The target was a DUF465 domain-containing protein from Terriglobus.

Target sequence: MQKPAKVQDKYYLKSLHEEIALFDRKLAHLAKYEVFASEAERDAAIGKMETKRATLARTAQKLVEDGIEFHPSELPRSLRTQTESTENANIA

Starting nanobody, numbered sequentially along the chain: QVQLVESGGGLVQSGDSLRLSCTASGRTFSPDLLGWYRQAPGKRRELVADITPTGIADYADSVKGRFTISRDNTKDTVYLQMNSLKPEDTAVYYCNARKLYSGEDYWGKGTQVTVSS

A model of the two together, with the target as the first chain:
């Protein structure tokens, strides 16, 4: 017997968030520690990972828009990171 | 544009309670995540609590058991009930609303909460 579609989607959404978090960590490692022969090779590697992450994010976005349940604690840190610059932000 | 307006801050004594409110105005906006952040003098802004459209909440360890986040979908309003307040809770509290994947990220102007010892 198959699980109800909504329960399967919840687990799928969680797995997408985990995979996005994995790409976030790979990108941070690449930016900080990897050595490339050229700027062009570095940019290509970053771009490839960003494209893969964007594909996962589009799929996750659709599930969220469809009302699939998620916990804020399962979100990639990049999706909960506050920005410091808005017109009304108290930066001081 | 979406504007977030906080209210309910003030000066209270240690052990008191406060309830913060944040109401969205402007165009219709269906955020994926509503939350409260705070910034004390000389410190970085930190997450206090956030909540999903289905009512699932998460809290900073320092406020678990004392603060409760909730939302009223009929009023486009998010609340933070702050009980057993401590001087360490003194900060400007900011409301935040965001779409996780579209880049929309809105902040209120903040409301001061001061807890005297």
């Amino acid at each position: 017997m198959q699980k109800p579609a909504k329960v399967q989607d919840k687990y799928y959404l969680k797995s997408l968030h985990e995979e996005i978090a994995l790409f976030d960590r790979k990108l941070a490692h690449l930016a900080k520690y990897e050595v490339f022969a050229s700027e062009a090779e570095r940019d290509a590697a970053i771009g490839k990972m960003e494209t893969k992450r964007a594909t996962l994010a589009r799929t996750a976005q659709k599930l969220v828009e469809d009302g699939i349940e998620f916990h804020p604690s399962e979100l990639p840190r990049s999706l909960r990171t506050q920005t410091e610059s808005t017109e009304n932000a108290n930066i001081a | 544009q979406v504007q977030l307006v906080e209210s309910g801050g003030g000066l209270v004594q240690s052990g008191d309670s406060l309830r913060l409110s944040c109401t969205a105005s402007g165009r219709t906006f269906s955020p994926d995540l509503l939350g409260w952040y705070r910034q004390a003098p000389g410190k970085r802004r930190e997450l206090v609590a956030d909540i999903t459209p289905t009512g699932i909440a998460d809290y900073a360890d320092s406020v678990k058991g004392r603060f409760t986040i909730s939302r009223d979908n009929t009023k486009d309003t998010v609340y933070l009930q702050m009980n057993s307040l401590k001087p360490e809770d003194t900060a400007v509290y900011y409301c935040n609303a965001r779409k996780l994947y579209s880049g929309e990220d809105y902040w209120g102007k903040g409301t001061q909460v001061t807890v005297s010892s």

Every structure and binding outcome here is a prediction from a modeled interface, not a measurement.

## Design 1: positions 32 and 101

With tyrosine in place of Asp32 and tryptophan in place of Tyr101, the nanobody scored far below the starting design, which remained the template. Asp32 had rested against the target's Val64. Tyr101, in CDR3, had hydrogen-bonded to target His17 and packed against Ala57, Ala60, Gln61 and Leu79. The variant had no reliable binding pose, and neither substitution could be blamed individually.

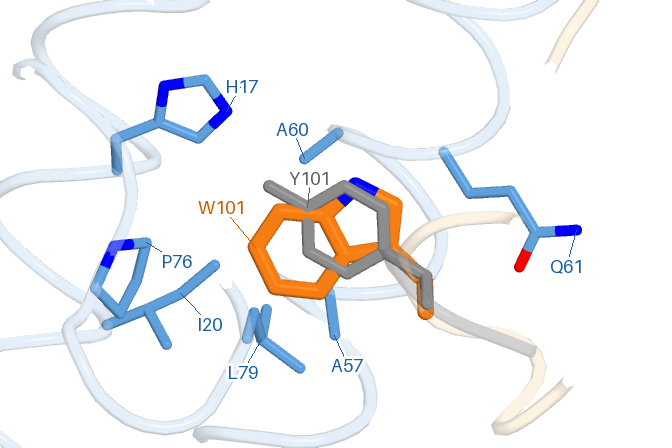
Tryptophan (orange) in place of Tyr101 (gray), with target residues including His17, Gln61 and Leu79 in blue. Only one of the repeated predictions is pictured each time, with dashes for its possible hydrogen bonds; the text counts only contacts that most of the models share.

## Design 2: position 56

Aspartate in place of Ile56 was predicted to be strongly deleterious. This CDR2 isoleucine had lain against the target's Glu69, His71 and Pro72, and the variant could not be placed with confidence. Aspartate probably sacrificed nonpolar contact while bringing a negative charge near Glu69.

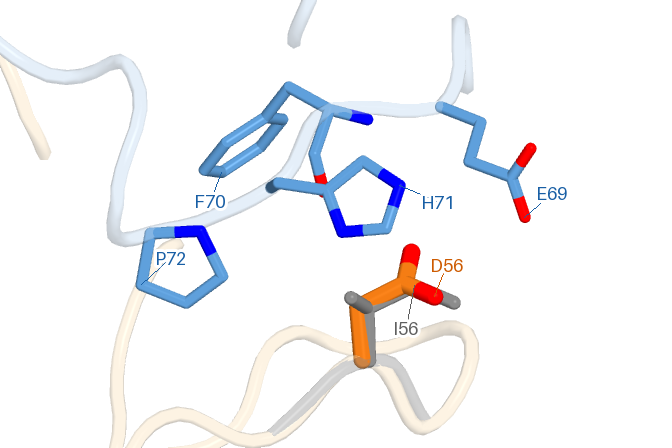
Aspartate in place of Ile56, overlaid on the template's pose near target Glu69, His71 and Pro72.

## Design 3: position 52

Predicted binding was greatly reduced by histidine in place of Thr52. The threonine had fitted against the target's Phe70 and Pro72. No dependable pose emerged with histidine, perhaps because its ring needed more room than this spot offered.

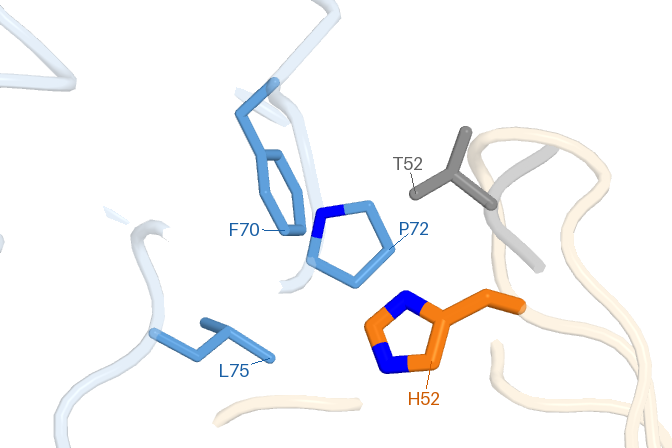
Histidine in place of Thr52, with target Phe70, Pro72 and Leu75.

## Design 4: positions 28 and 31

A design with serine in place of Thr28 and glycine in place of Pro31 outperformed the template in silico. Neither CDR1 position touched the target consistently, before or after, but the pose shifted. The binder's Leu33 gained contact with target Arg80, its Ala57 backbone hydrogen-bonded to His71, and its Asn96 hydrogen-bonded to Thr81, while Asp32 left Val64.

A more flexible loop may have allowed this resettling, although the substitutions were not tested separately. Both were carried into the new template.

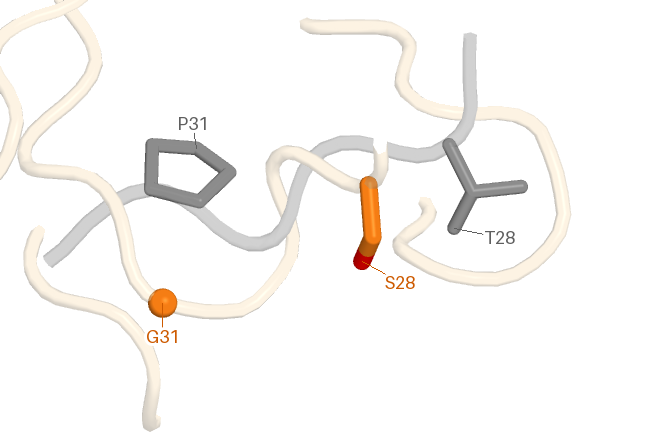
Serine in place of Thr28 and glycine in place of Pro31, with no target residue close enough to draw.

## Design 5: position 101

Phenylalanine in place of Tyr101 scored far below the new template. The tyrosine had hydrogen-bonded to target His17 and packed against it, along with Ala57, Ala60, Gln61, Val64 and Leu79. Phenylalanine lacks only the hydroxyl, yet no trustworthy pose remained, suggesting that the bond to His17 helped anchor the nanobody.

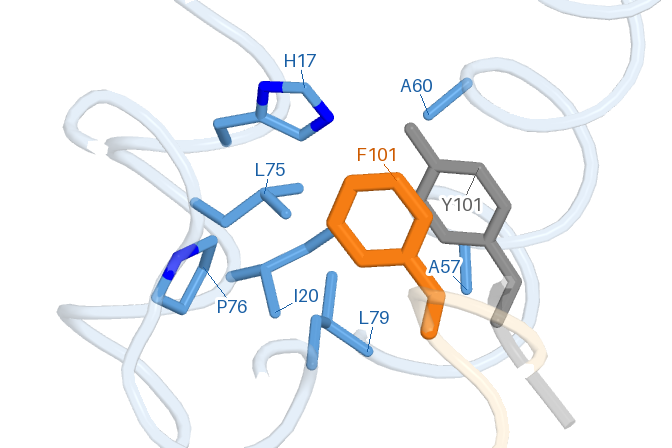
Phenylalanine in place of Tyr101, overlaid on the template's pose near target His17, Ala57, Ala60 and Leu79.

## Design 6: position 101

With lysine in place of Tyr101, predicted binding fell sharply, and the pose was uncertain. Lysine can donate hydrogen bonds, but its flexible, charged side chain was probably a poor replacement for a flat ring among the target's alanines, Val64 and Leu79.

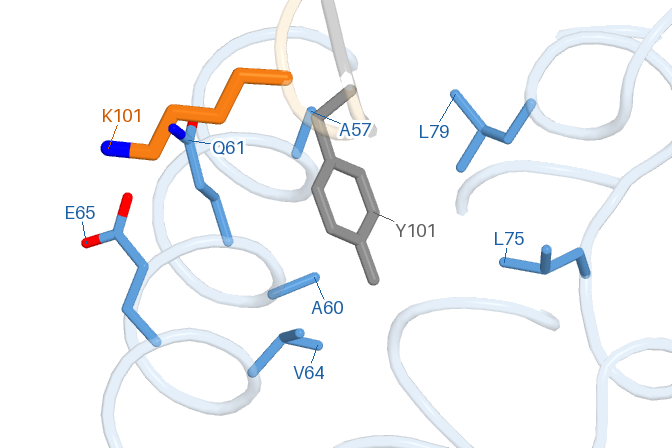
Lysine in place of Tyr101, overlaid on the template's pose near target Ala60, Gln61, Val64 and Leu79.

## Design 7: positions 31 and 104

Asparagine in place of Gly31, together with proline in place of Glu104, was predicted to be highly deleterious. Neither original residue had a lasting target contact, and the variant had no reliable pose, so contacts did not explain the result. Either substitution could have restricted the shape of its loop.

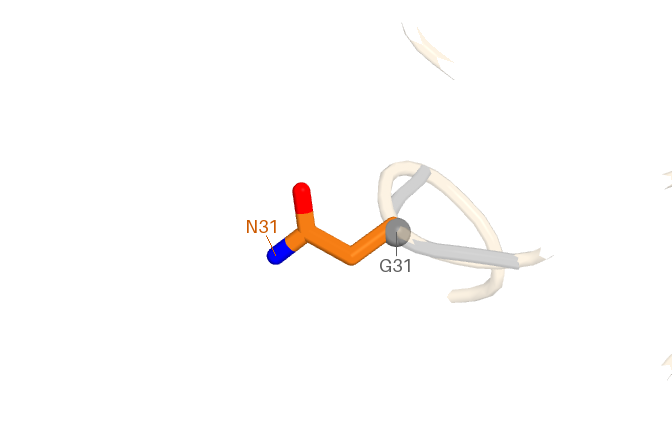
Asparagine in place of Gly31, overlaid on the template's pose, with no target residue close enough to draw.

## Design 8: positions 96 and 101

The design with aspartate in place of Asn96 and glutamine in place of Tyr101 underperformed badly in silico. Asn96 had packed against and hydrogen-bonded to the target's Thr81, while Tyr101 had bonded to His17. Aspartate removed a side-chain hydrogen-bond donor and glutamine removed the aromatic ring. No convincing pose was found, and the two effects could not be separated.

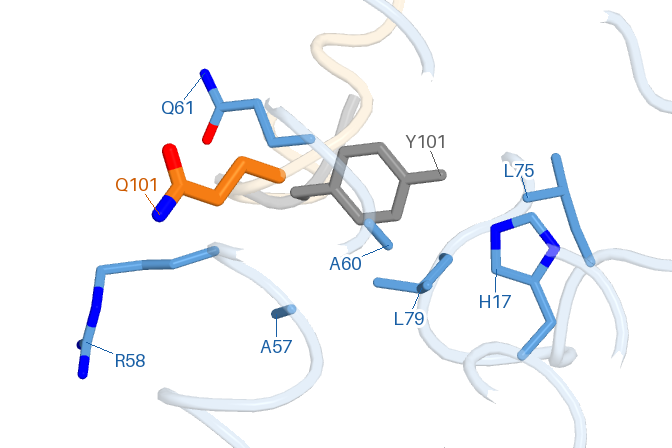
Glutamine in place of Tyr101, overlaid on the template's pose near target His17, Gln61 and Leu79.

## Design 9: position 53

Phenylalanine in place of Pro53 scored far below the template. The proline had only grazed the target's Val64, so its contacts explained little of why the variant lacked a stable predicted pose. Proline may have held the CDR2 turn in shape, or the aromatic ring may have been too bulky.

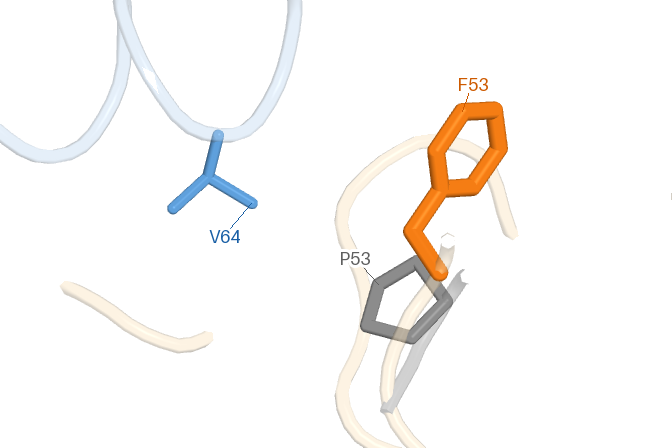
Phenylalanine in place of Pro53, beside target Val64.

## Design 10: positions 50 and 52

Predicted binding was reduced with glutamate in place of Asp50 and valine in place of Thr52. Both new residues kept the old contacts: Glu50 touched target Pro72 and formed a salt bridge with Arg80, and Val52 packed against Phe70 and Pro72.

Elsewhere, the binder's Leu33 traded Arg80 for Leu75, and Pro53 settled against Val64. However, the binder's Asp58 lost its salt bridge to Arg80, and its Ala57 lost the backbone bond to His71. Those losses probably outweighed the new packing, though neither substitution was isolated as the cause.

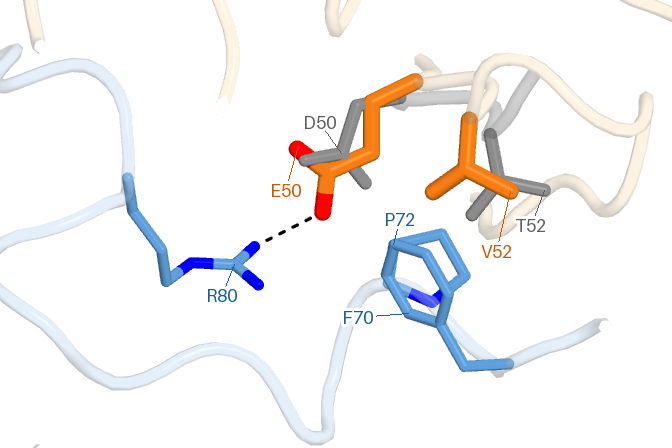
Glutamate in place of Asp50 and valine in place of Thr52, with target Phe70, Pro72 and Arg80.

## Design 11: position 100

Isoleucine in place of Leu100 scored far above the template. In that template, the leucine had packed only against the target's Phe70, whereas isoleucine reached both Phe70 and Leu75. The two side chains are the same size, but isoleucine branches nearer the backbone, which probably fitted this hydrophobic patch better. This design became the template.

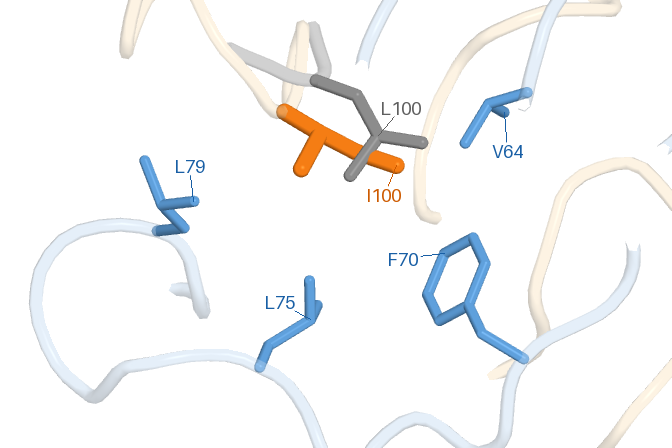
Isoleucine in place of Leu100, with target Val64, Phe70, Leu75 and Leu79.

## Design 12: position 52

Leucine in place of Thr52 was predicted to be strongly deleterious. It touched the target's Leu75 instead of Phe70 and Pro72, and the pose moved. The binder's Leu33 lost Arg80, and its Tyr37 lost Thr81 and Thr83. Binder Ser30 and Gly31 gained hydrogen bonds to Glu65 and Gln61, respectively, but Asp32 came close to the like-charged Glu65. As with histidine, the larger side chain seemed not to fit.

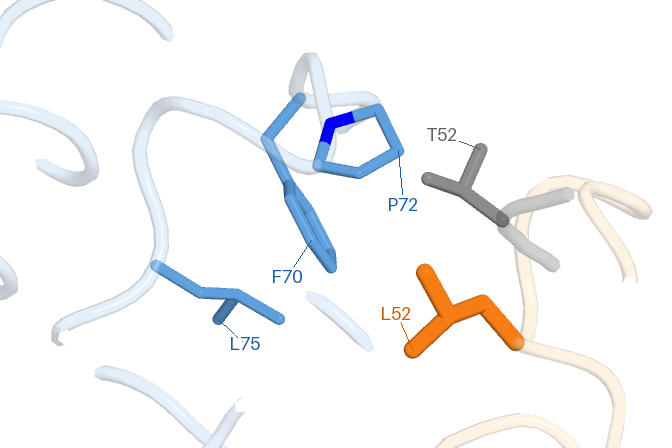
Leucine in place of Thr52, with target Phe70, Pro72 and Leu75.

## Design 13: position 58

With asparagine in place of Asp58, the nanobody underperformed the template in silico. Packing against the target's His71 and Pro72 survived, but the salt bridge to Arg80 disappeared, as did binder Leu33's contact with that arginine. Because the two side chains have similar shapes, the missing charge was the likely cause.

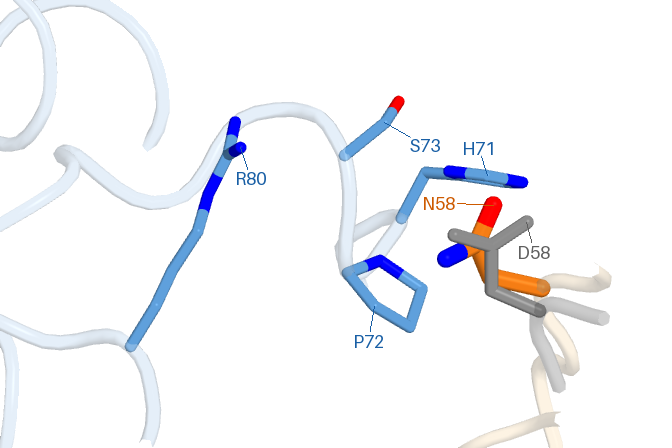
Asparagine in place of Asp58, with target His71, Pro72 and Arg80.

## Design 14: position 96

Glutamine in place of Asn96 reduced predicted binding. The longer amide still packed against and hydrogen-bonded to the target's Thr81, and the binder's Asp105 gained a bond to the same threonine. Framework Arg44, however, stopped packing against target Glu84. These small changes did not clearly account for the decline.

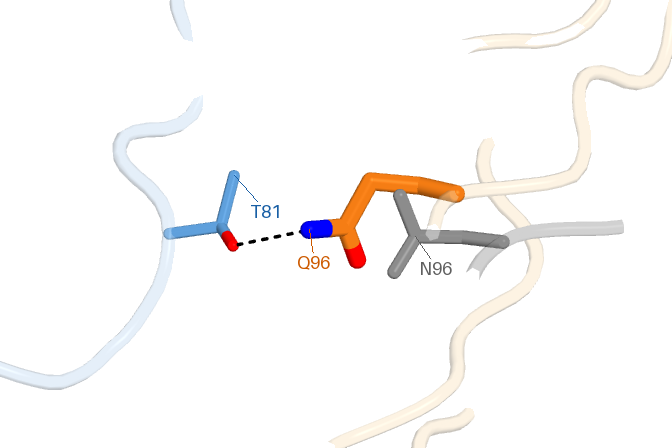
Glutamine in place of Asn96, beside target Thr81.

## Design 15: position 98

Histidine in place of Arg98 scored far below the template. The arginine had hydrogen-bonded to the backbone of target Ser78 and Leu79 and lain along Leu79, Arg80 and Thr81. Histidine held no consistent contact, probably because it lacked arginine's reach and multiple donors. The pose shifted, separating the binder's Arg44 from Glu84, Ile56 from Glu69, and Ala57 from His71.

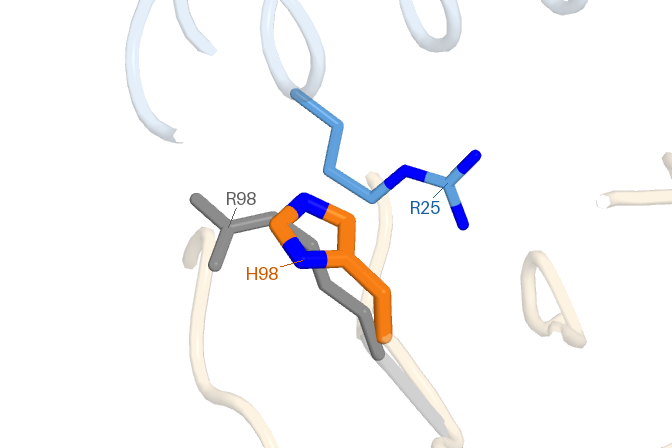
Histidine in place of Arg98, with the template overlaid on the new pose and target Arg25 drawn.

## Design 16: position 101

Predicted binding was greatly reduced with leucine in place of Tyr101, and no credible pose was obtained. Leucine is hydrophobic, but it could neither bond to target His17 nor reproduce the ring's broad contact. Together with the other replacements here, this suggested a need for both ring and hydroxyl.

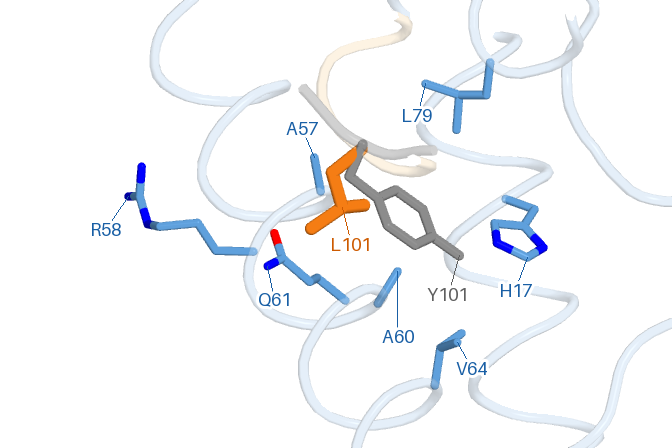
Leucine in place of Tyr101, overlaid on the template's pose near target His17, Gln61, Val64 and Leu79.

## The resulting nanobody

Design 11 was the best overall, carrying serine in place of Thr28, glycine in place of Pro31 and isoleucine in place of Leu100. It scored far above the starting design, with a confidently predicted interface.

Final sequence: QVQLVESGGGLVQSGDSLRLSCTASGRSFSGDLLGWYRQAPGKRRELVADITPTGIADYADSVKGRFTISRDNTKDTVYLQMNSLKPEDTAVYYCNARKIYSGEDYWGKGTQVTVSS

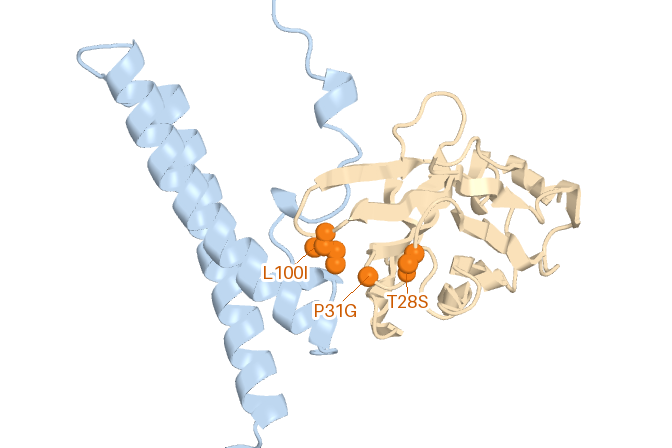
The final complex, with the target pale blue, the nanobody pale orange and the substituted side chains as orange spheres.

In CDR3, the predictions favored tyrosine at 101 to pack on the target's helices and bond to His17, isoleucine at 100 against Phe70 and Leu75, arginine at 98 to reach the Ser78 and Leu79 backbone, and asparagine at 96 beside Thr81.

In CDR2, they favored aspartates at 50 and 58 paired with target Arg80, a compact threonine at 52 against Phe70 and Pro72, proline at 53, and nonpolar isoleucine at 56 along Glu69 and His71. Serine at 28 and glycine at 31 were favored as a pair in CDR1. Framework Tyr37, Arg44 and Trp107 contacted the target's Thr81 to Glu84 stretch but were never varied.

The predictions argued against added bulk at binder positions 52 and 53, a negative charge at 56, loss of the charge at 58, a longer amide at 96, and replacing Arg98 or Tyr101.